Our target is dihydroneopterin aldolase from Hydrogenophilaceae: MYEVFIDEMEVVVPVGLCPHERLAPQRLLVSVRARGALPIRPHDLSACIDYSLAVDRVSAWQSAPHVDLLETLATELVDHLFRHDPKIDWVEVTLAKPDFYPNARAVGVRIAHSRDSYAARTAL

We start from a minibinder of 66 residues: SNVAPEKLPLALREVAEQRRLMREADAALERDLPEAIAIARRLHAVNDDFVRETGGSYEDLGELLQ

Predicted starting complex, target first:
């Protein structure tokens, strides 16, 4: 088992439920952890987890319509990763608002799923 | 709107600046992420200035931007 990761990727995203958040986009810090089986064949790049899937999806949020909840974006990113890379068995997503409070480093959400726990949630 | 009539010229100047900064932020996203971040922070500051200086709400600002 190994992990690929993105640490605090900066994007500017129209997100948030508060009235002041609805009027302008804000800086988000996005962190992703994705786990799967370490490839047995070191030459087979297709056996490696592709972190570019997360980068591309997160970048697209910058031009998307406003979303009220960080939970919505985080869940959508987990879903995107599980649907597009079958090698991923576990994902953690952290979305942080570093500019929301002047005296907090950030506030935000962190969600994590195994493939099985995510499949069970969507089956309901 | 809850903006007092004597504050309306100031409110309209803040609205115009907000619209200009939104266009600049959109343009910067594709080329210069540090600039887009700086403009987003300036937008929040302009919006906060509207509330503080005019007595209006963020909802009042949103209505004026329509």
């Amino acid at each position: 088992m190994y992990e690929v990761f993105i640490d605090e990727m900066e994007v500017v995203v129209p997100v948030g439920l508060c009235p002041h958040e609805r009027l302008a986009p804000q800086r988000l810090l996005v962190s992703v952890r994705a786990r799967g089986a370490l490839p047995i064949r070191p030459h087979d790049l297709s056996a490696c987890i592709d972190y570019s899937l997360a980068v591309d999806r997160v970048s697209a949020w910058q031009s998307a319509p406003h979303v009220d909840l960080l939970e919505t974006l985080a869940t959508e990113l987990v879903d995107h990763l599980f649907r597009h890379d079958p090698k991923i068995d576990w994902v953690e997503v952290t979305l942080a608002k570093p500019d929301f409070y002047p005296n907090a480093r950030a506030v935000g959400v962190r969600i994590a799923h195994s493939r099985d726990s995510y499949a069970a949630r969507t089956a309901l | 709107s809850n903006v007092a009539p004597e504050k309306l010229p100031l409110a309209l100047r803040e609205v115009a600046e907000q619209r200009r900064l939104m266009r600049e932020a959109d343009a910067a996203l594709e080329r210069d992420l540090p600039e887009a971040i700086a403009i987003a922070r300036r937008l929040h500051a302009v919006n906060d200035d509207f509330v503080r200086e005019t007595g209006g709400s963020y909802e009042d600002l949103g209505e004026l931007l329509q």

On the target, the site runs from helical Pro19, His20 and Leu23 into a loop at Ala24 and Pro25. It also includes strand residues Glu10, Val12 and Arg27, along with Gln62 and Asp99. Every interface here is a computed model, and every effect on binding is a prediction from scoring it. Substitutions are always in the binder and are made on the current lead, the best design so far.

We begin with p.Ala40Ser + p.Arg41Ile + p.Asn47Val. Ala40 grazes target Val12 and Pro25, Arg41 forms a salt bridge with target Asp99, and Asn47 rests on target Leu23. Predicted affinity decreases sharply, and no reliable binding arrangement emerges. Losing the salt bridge may contribute, but the three effects cannot be separated.

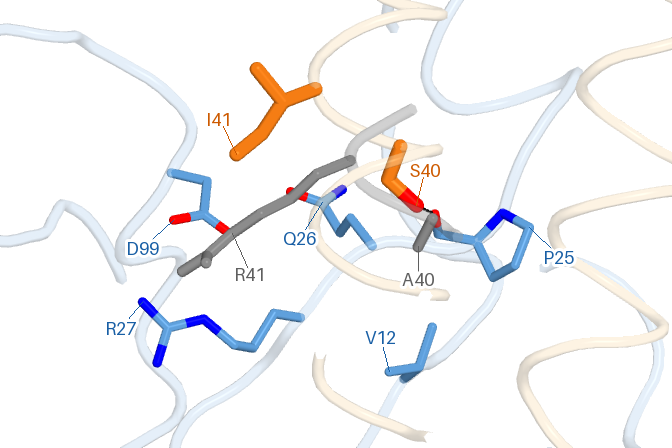
Here are p.Ala40Ser + p.Arg41Ile near target Val12, Pro25, Arg27 and Asp99, with old side chains gray, new ones orange and target residues blue. In every panel, a dashed line is a polar contact in that particular model; the text follows the consensus of the predictions, so the two can differ.

Next is p.Leu29Thr + p.Ala36Arg + p.Tyr58Gln. Leu29 meets target Val12 and Gln62, Ala36 brushes that valine, and Tyr58 covers target Pro19, His20 and Leu23. This variant is predicted to diminish binding greatly. Its placement is uncertain, perhaps because two nonpolar contact areas become more polar together.

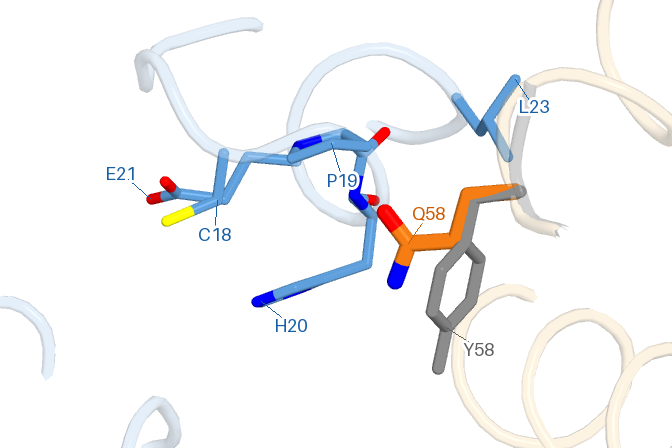
The p.Tyr58Gln substitution is overlaid on the earlier pose, beside target Pro19, His20 and Leu23.

With p.Met22Phe, we replace a first-helix methionine lying against target Pro25. The result is inferior by the score. Phenylalanine still reaches the proline, so the contacts offer no clear explanation, though a rigid ring may fit less comfortably than a flexible chain.

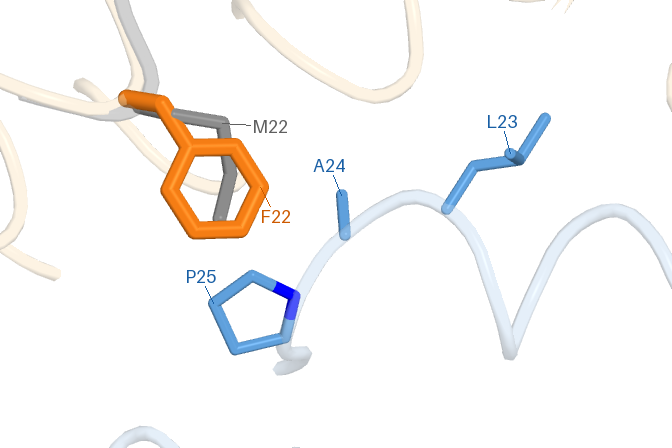
We see p.Met22Phe beside target Leu23, Ala24 and Pro25.

One turn earlier, p.Gln18Pro replaces a glutamine that hydrogen-bonds to the backbone of target Leu23. This is expected to reduce affinity severely, and the model finds no dependable complex. Proline cannot donate that bond and probably disturbs the helix as well.

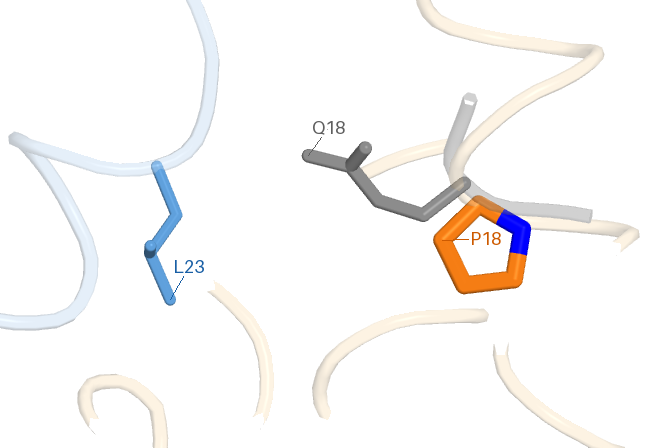
Superimposed on the earlier pose, p.Gln18Pro appears with target Leu23.

Now consider p.Ala36Leu + p.His44Tyr + p.Leu61Lys. Ala36 sits at the edge of target Val12, His44 hydrogen-bonds to the target backbone at Ala24 and Pro25, and Leu61 leans on target Leu23. The variant is far inferior by the score, with no convincing docked position. Disrupted hydrogen bonds and a charge beside the target leucine are both plausible causes.

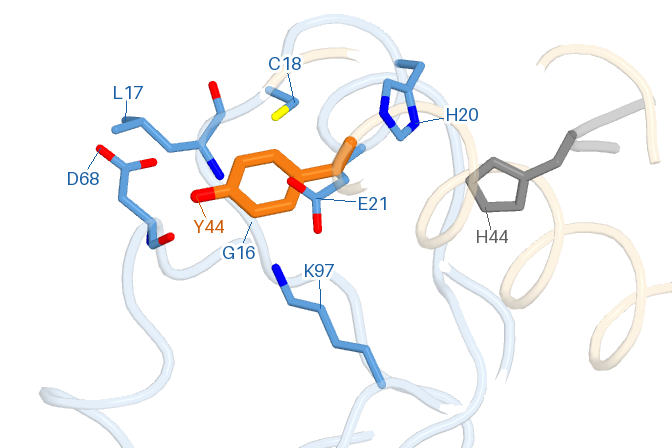
This overlay on the earlier pose shows p.His44Tyr with target residues including Cys18, His20 and Glu21.

The substitution p.Glu14Phe changes a first-helix glutamate that has no persistent partner on the target. Predicted affinity increases, and this becomes the current lead. Phenylalanine has no persistent partner either, so direct contacts do not explain the gain.

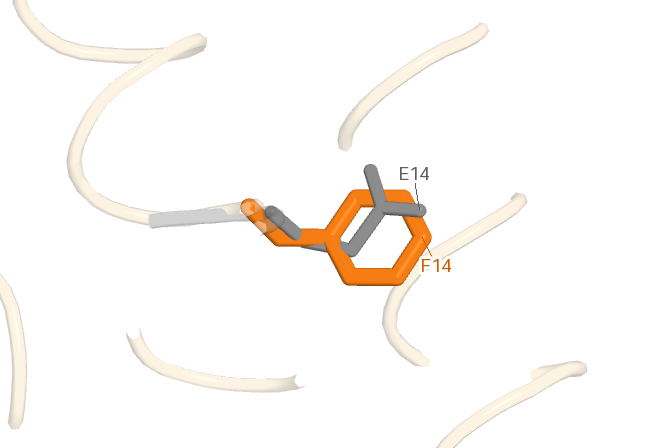
Here is p.Glu14Phe, with no target residue near enough to draw.

On that background comes p.Leu33Met + p.Arg41His + p.Glu59Lys. Leu33 touches target Glu10, Arg41 pairs with target Asp99, and Glu59 rests against target Pro19. The combination is expected to reduce affinity greatly, and the binder cannot be placed with confidence. Histidine is shorter than arginine and mostly neutral, so the salt bridge is again a suspect.

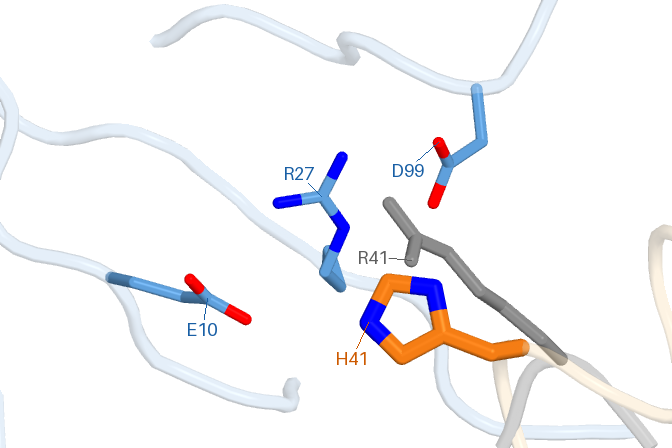
Target Glu10, Arg27 and Asp99 accompany p.Arg41His.

Back in the first helix, p.Ala25Leu replaces an alanine that makes no lasting target contact. It is predicted to boost binding, and joins Phe14 in the current lead. The binder's new Leu25 reaches target Pro25, suggesting that the longer nonpolar side chain covers surface that alanine leaves open.

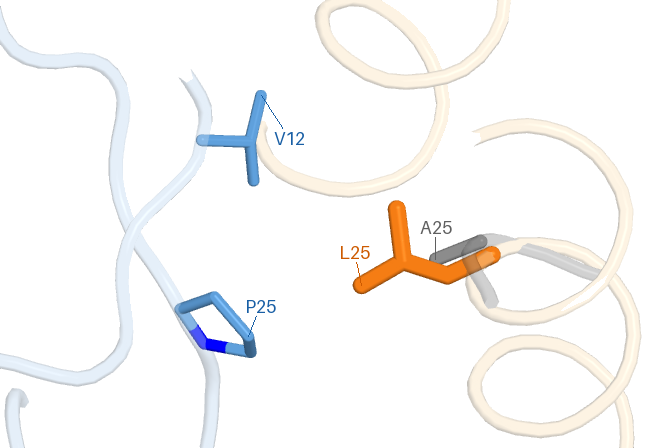
We see p.Ala25Leu with target Val12 and Pro25.

In the second helix, p.Ala36Pro changes the alanine that skims target Val12. Predicted affinity decreases. Proline also only skims it, but the neighbors shift: binder Leu25 and Ala40 gain contact with that valine, binder Leu29 loses it, and binder Leu33 leaves target Glu10. Proline may be distorting the helix.

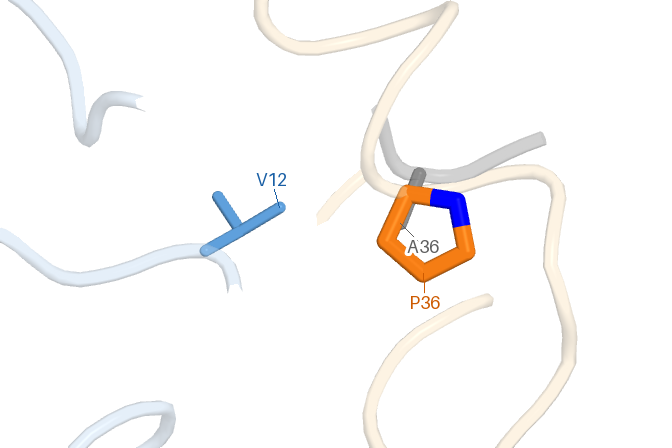
This view shows p.Ala36Pro next to target Val12.

In the third helix, p.Leu61Met exchanges a leucine lying against target Leu23. Predicted affinity is essentially unchanged, and the current lead stays. Methionine keeps the contact, presumably because it is similarly sized and nonpolar.

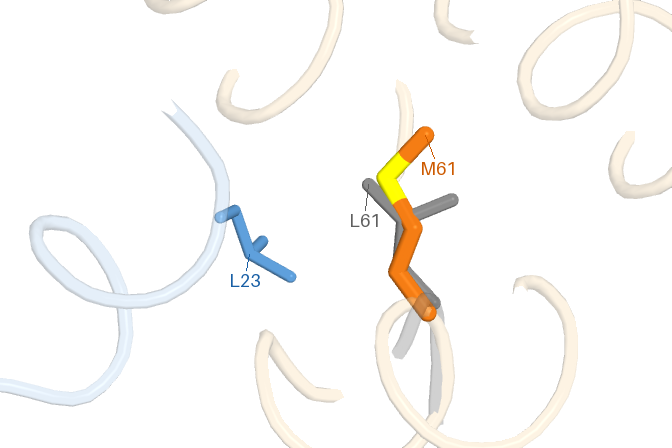
Target Leu23 is drawn beside p.Leu61Met.

What about p.His44Phe? The histidine sits against target Ala24 and hydrogen-bonds to the backbone there and at target Pro25. The substitution is predicted to diminish binding strongly. Phenylalanine instead meets target His20 and Gln26, while binder Arg41 adds packing against target Asp99 and binder Leu33 loses target Glu10. A ring without nitrogens cannot make those hydrogen bonds, and the new packing apparently fails to compensate.

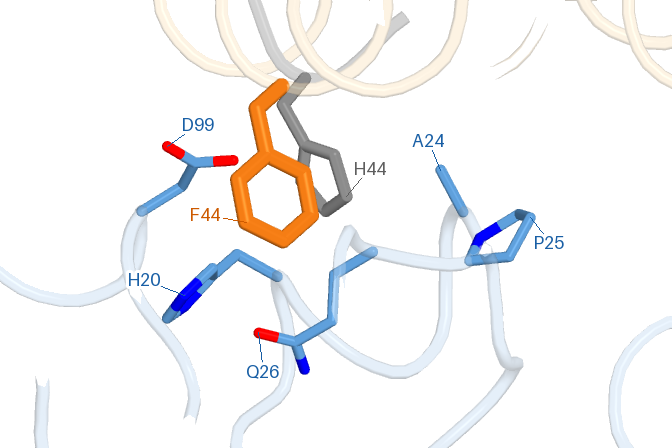
Here p.His44Phe is shown among target His20, Ala24, Pro25 and Gln26.

With p.Leu33Ile, the leucine touching target Glu10 becomes its isomer. The two designs are about level by the score, so the current lead keeps leucine. Isoleucine only brushes target Glu10 and Gln62, suggesting some tolerance for shape here.

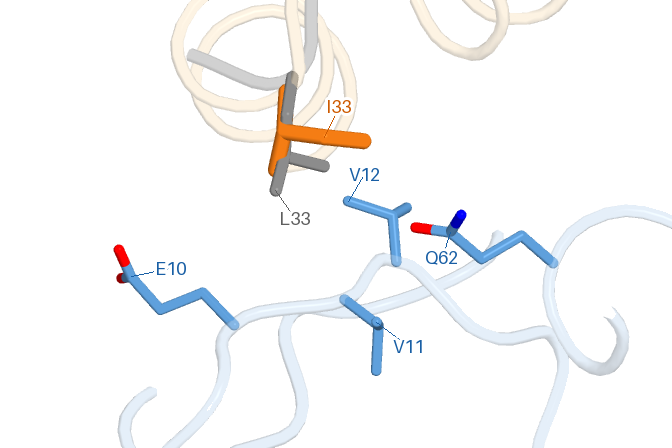
We see p.Leu33Ile near target Glu10, Val12 and Gln62.

Next comes p.Asn47His + p.Glu59Asn + p.Leu65Ser. Asn47 contacts target Leu23, Leu65 grazes it, and Glu59 meets target Pro19. Predicted affinity decreases markedly. His47 and Asn59 keep those partners, while Ser65 has no regular one. Binder Met22, Ala40 and Arg41 gain packing on target Ala24, Val12 and Arg27, respectively. However, binder Leu29 and Leu33 lose target Val12 and Glu10, and binder His44 loses its hydrogen bond to target Ala24. The whole binder may be sitting less favorably.

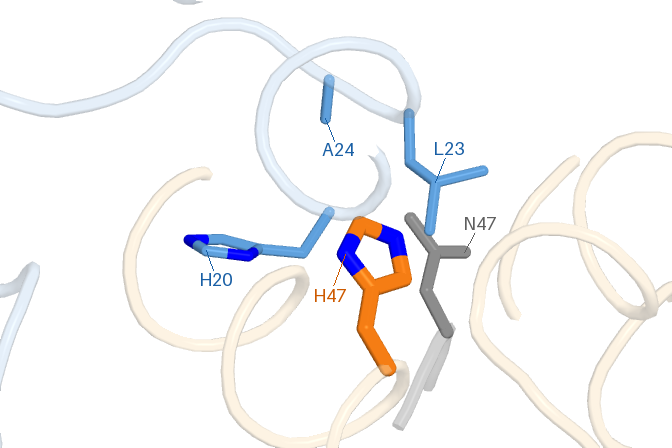
Target His20, Leu23 and Ala24 are shown with p.Asn47His.

The variant p.Tyr58Asp replaces the ring spanning target Pro19, His20 and Leu23. It is expected to reduce affinity. Aspartate touches the same residues, but a small charged group probably covers this largely nonpolar patch less well.

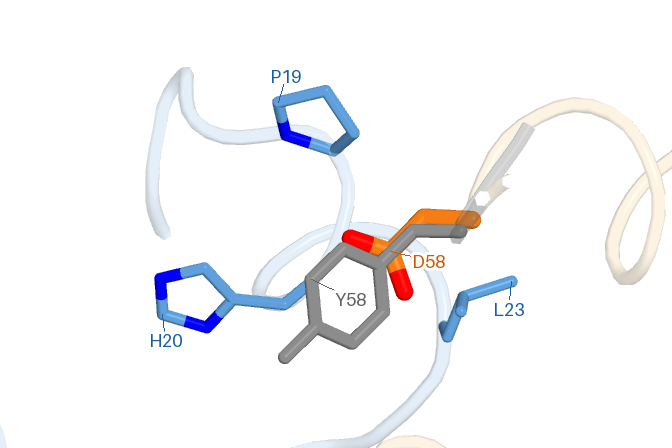
Here is p.Tyr58Asp beside target Pro19, His20 and Leu23.

Now take p.Gln18His + p.Leu33Ile + p.Leu43Val. Gln18 bonds to the backbone of target Leu23, Leu33 meets target Glu10, and Leu43 rests on target Ala24. Together they are expected to enhance affinity, and all three enter the current lead. His18 trades the hydrogen bond for packing against the same leucine, while Ile33 and Val43 keep their partners. Since p.Leu33Ile alone is neutral, the gain may come from the other substitutions or from the combination.

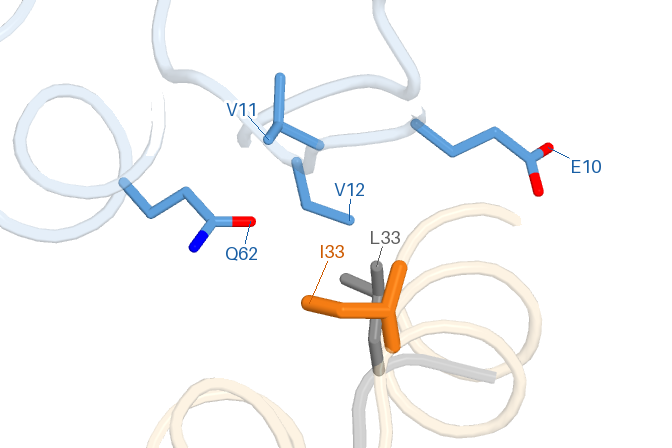
This variant's p.Leu33Ile appears with target Glu10, Val12 and Gln62.

We then have p.Ala36Phe + p.Ala40Trp + p.Arg41Glu. Both alanines lightly touch target Val12, Ala40 also grazes target Pro25, and Arg41 bridges to target Asp99 while lying near target Arg27. The variant is greatly inferior by the score and has no trustworthy placement. The large rings may crowd the interface, and glutamate could repel the aspartate even as it removes repulsion between the arginines.

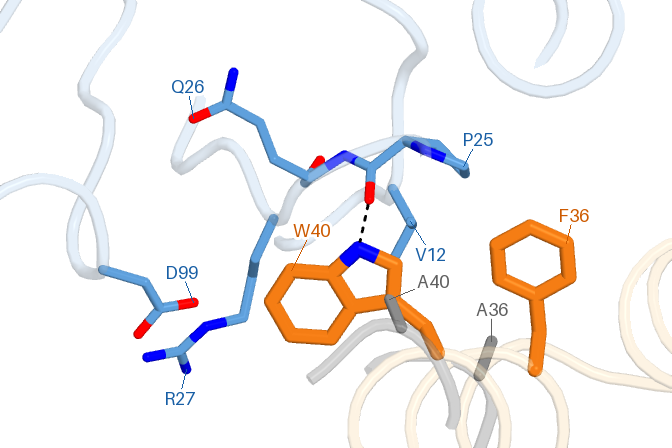
We see p.Ala36Phe + p.Ala40Trp with target Val12, Pro25 and Arg27.

In p.His18Leu + p.Leu29Asn + p.Tyr58Thr, the outgoing histidine touches target Leu23, the leucine meets target Val12 and Gln62, and the tyrosine spans target Pro19, His20 and Leu23. Predicted affinity decreases steeply, leaving the bound arrangement unresolved. Reduced nonpolar coverage at binder positions 29 and 58 is a reasonable guess, though no substitution is isolated.

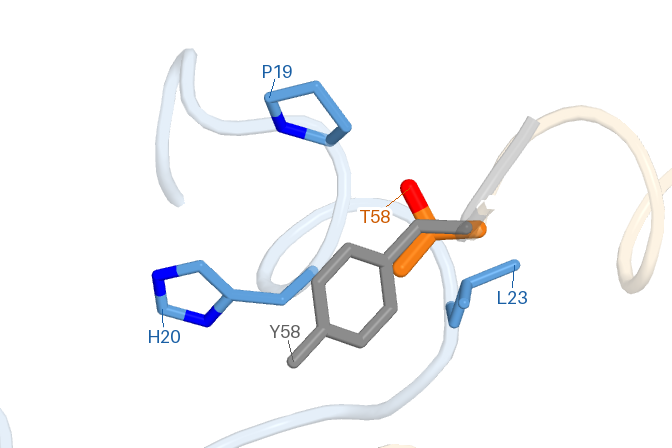
Laid onto the earlier pose, p.Tyr58Thr appears beside target Pro19, His20 and Leu23.

The best design overall carries p.Glu14Phe + p.Gln18His + p.Ala25Leu + p.Leu33Ile + p.Leu43Val and is far superior to the start by the score: SNVAPEKLPLALRFVAEHRRLMRELDAALERDIPEAIAIARRVHAVNDDFVRETGGSYEDLGELLQ

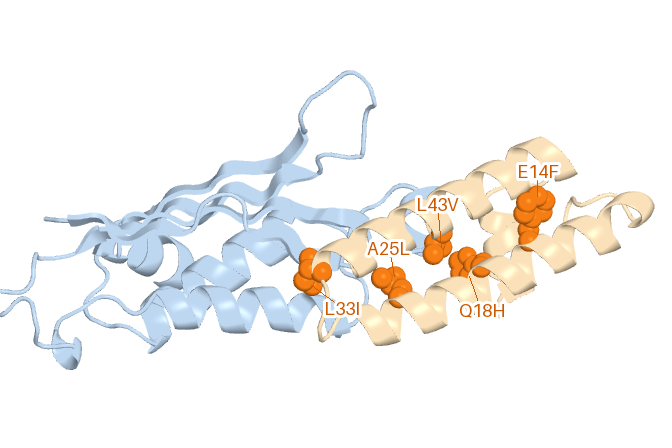
The final complex shows the target in pale blue, the binder in pale orange and side chains that differ from the start as orange spheres.

So what does this target want? The predictions favor broad nonpolar coverage: binder Met22 and Leu25 on target Pro25, binder Leu29 on target Val12, binder Ile33 and Ile37 along the target's strands, and binder Val43 on target Ala24. Around target Leu23, they favor the binder's aromatic Tyr58 and leucine or methionine at 61, accompanied by its His18 and Asn47. Binder Phe14 is also favored, for reasons the contacts leave open.

Among polar contacts, the clearest preference is for binder His44, which hydrogen-bonds to the target loop. Keeping binder Arg41 opposite target Asp99 and small residues at binder positions 36 and 40 also looks favorable, though that evidence comes mainly from combined substitutions. The predictions argue against proline in the binder's helices, phenylalanine at its positions 22 or 44, and replacing its Tyr58 with a smaller polar side chain.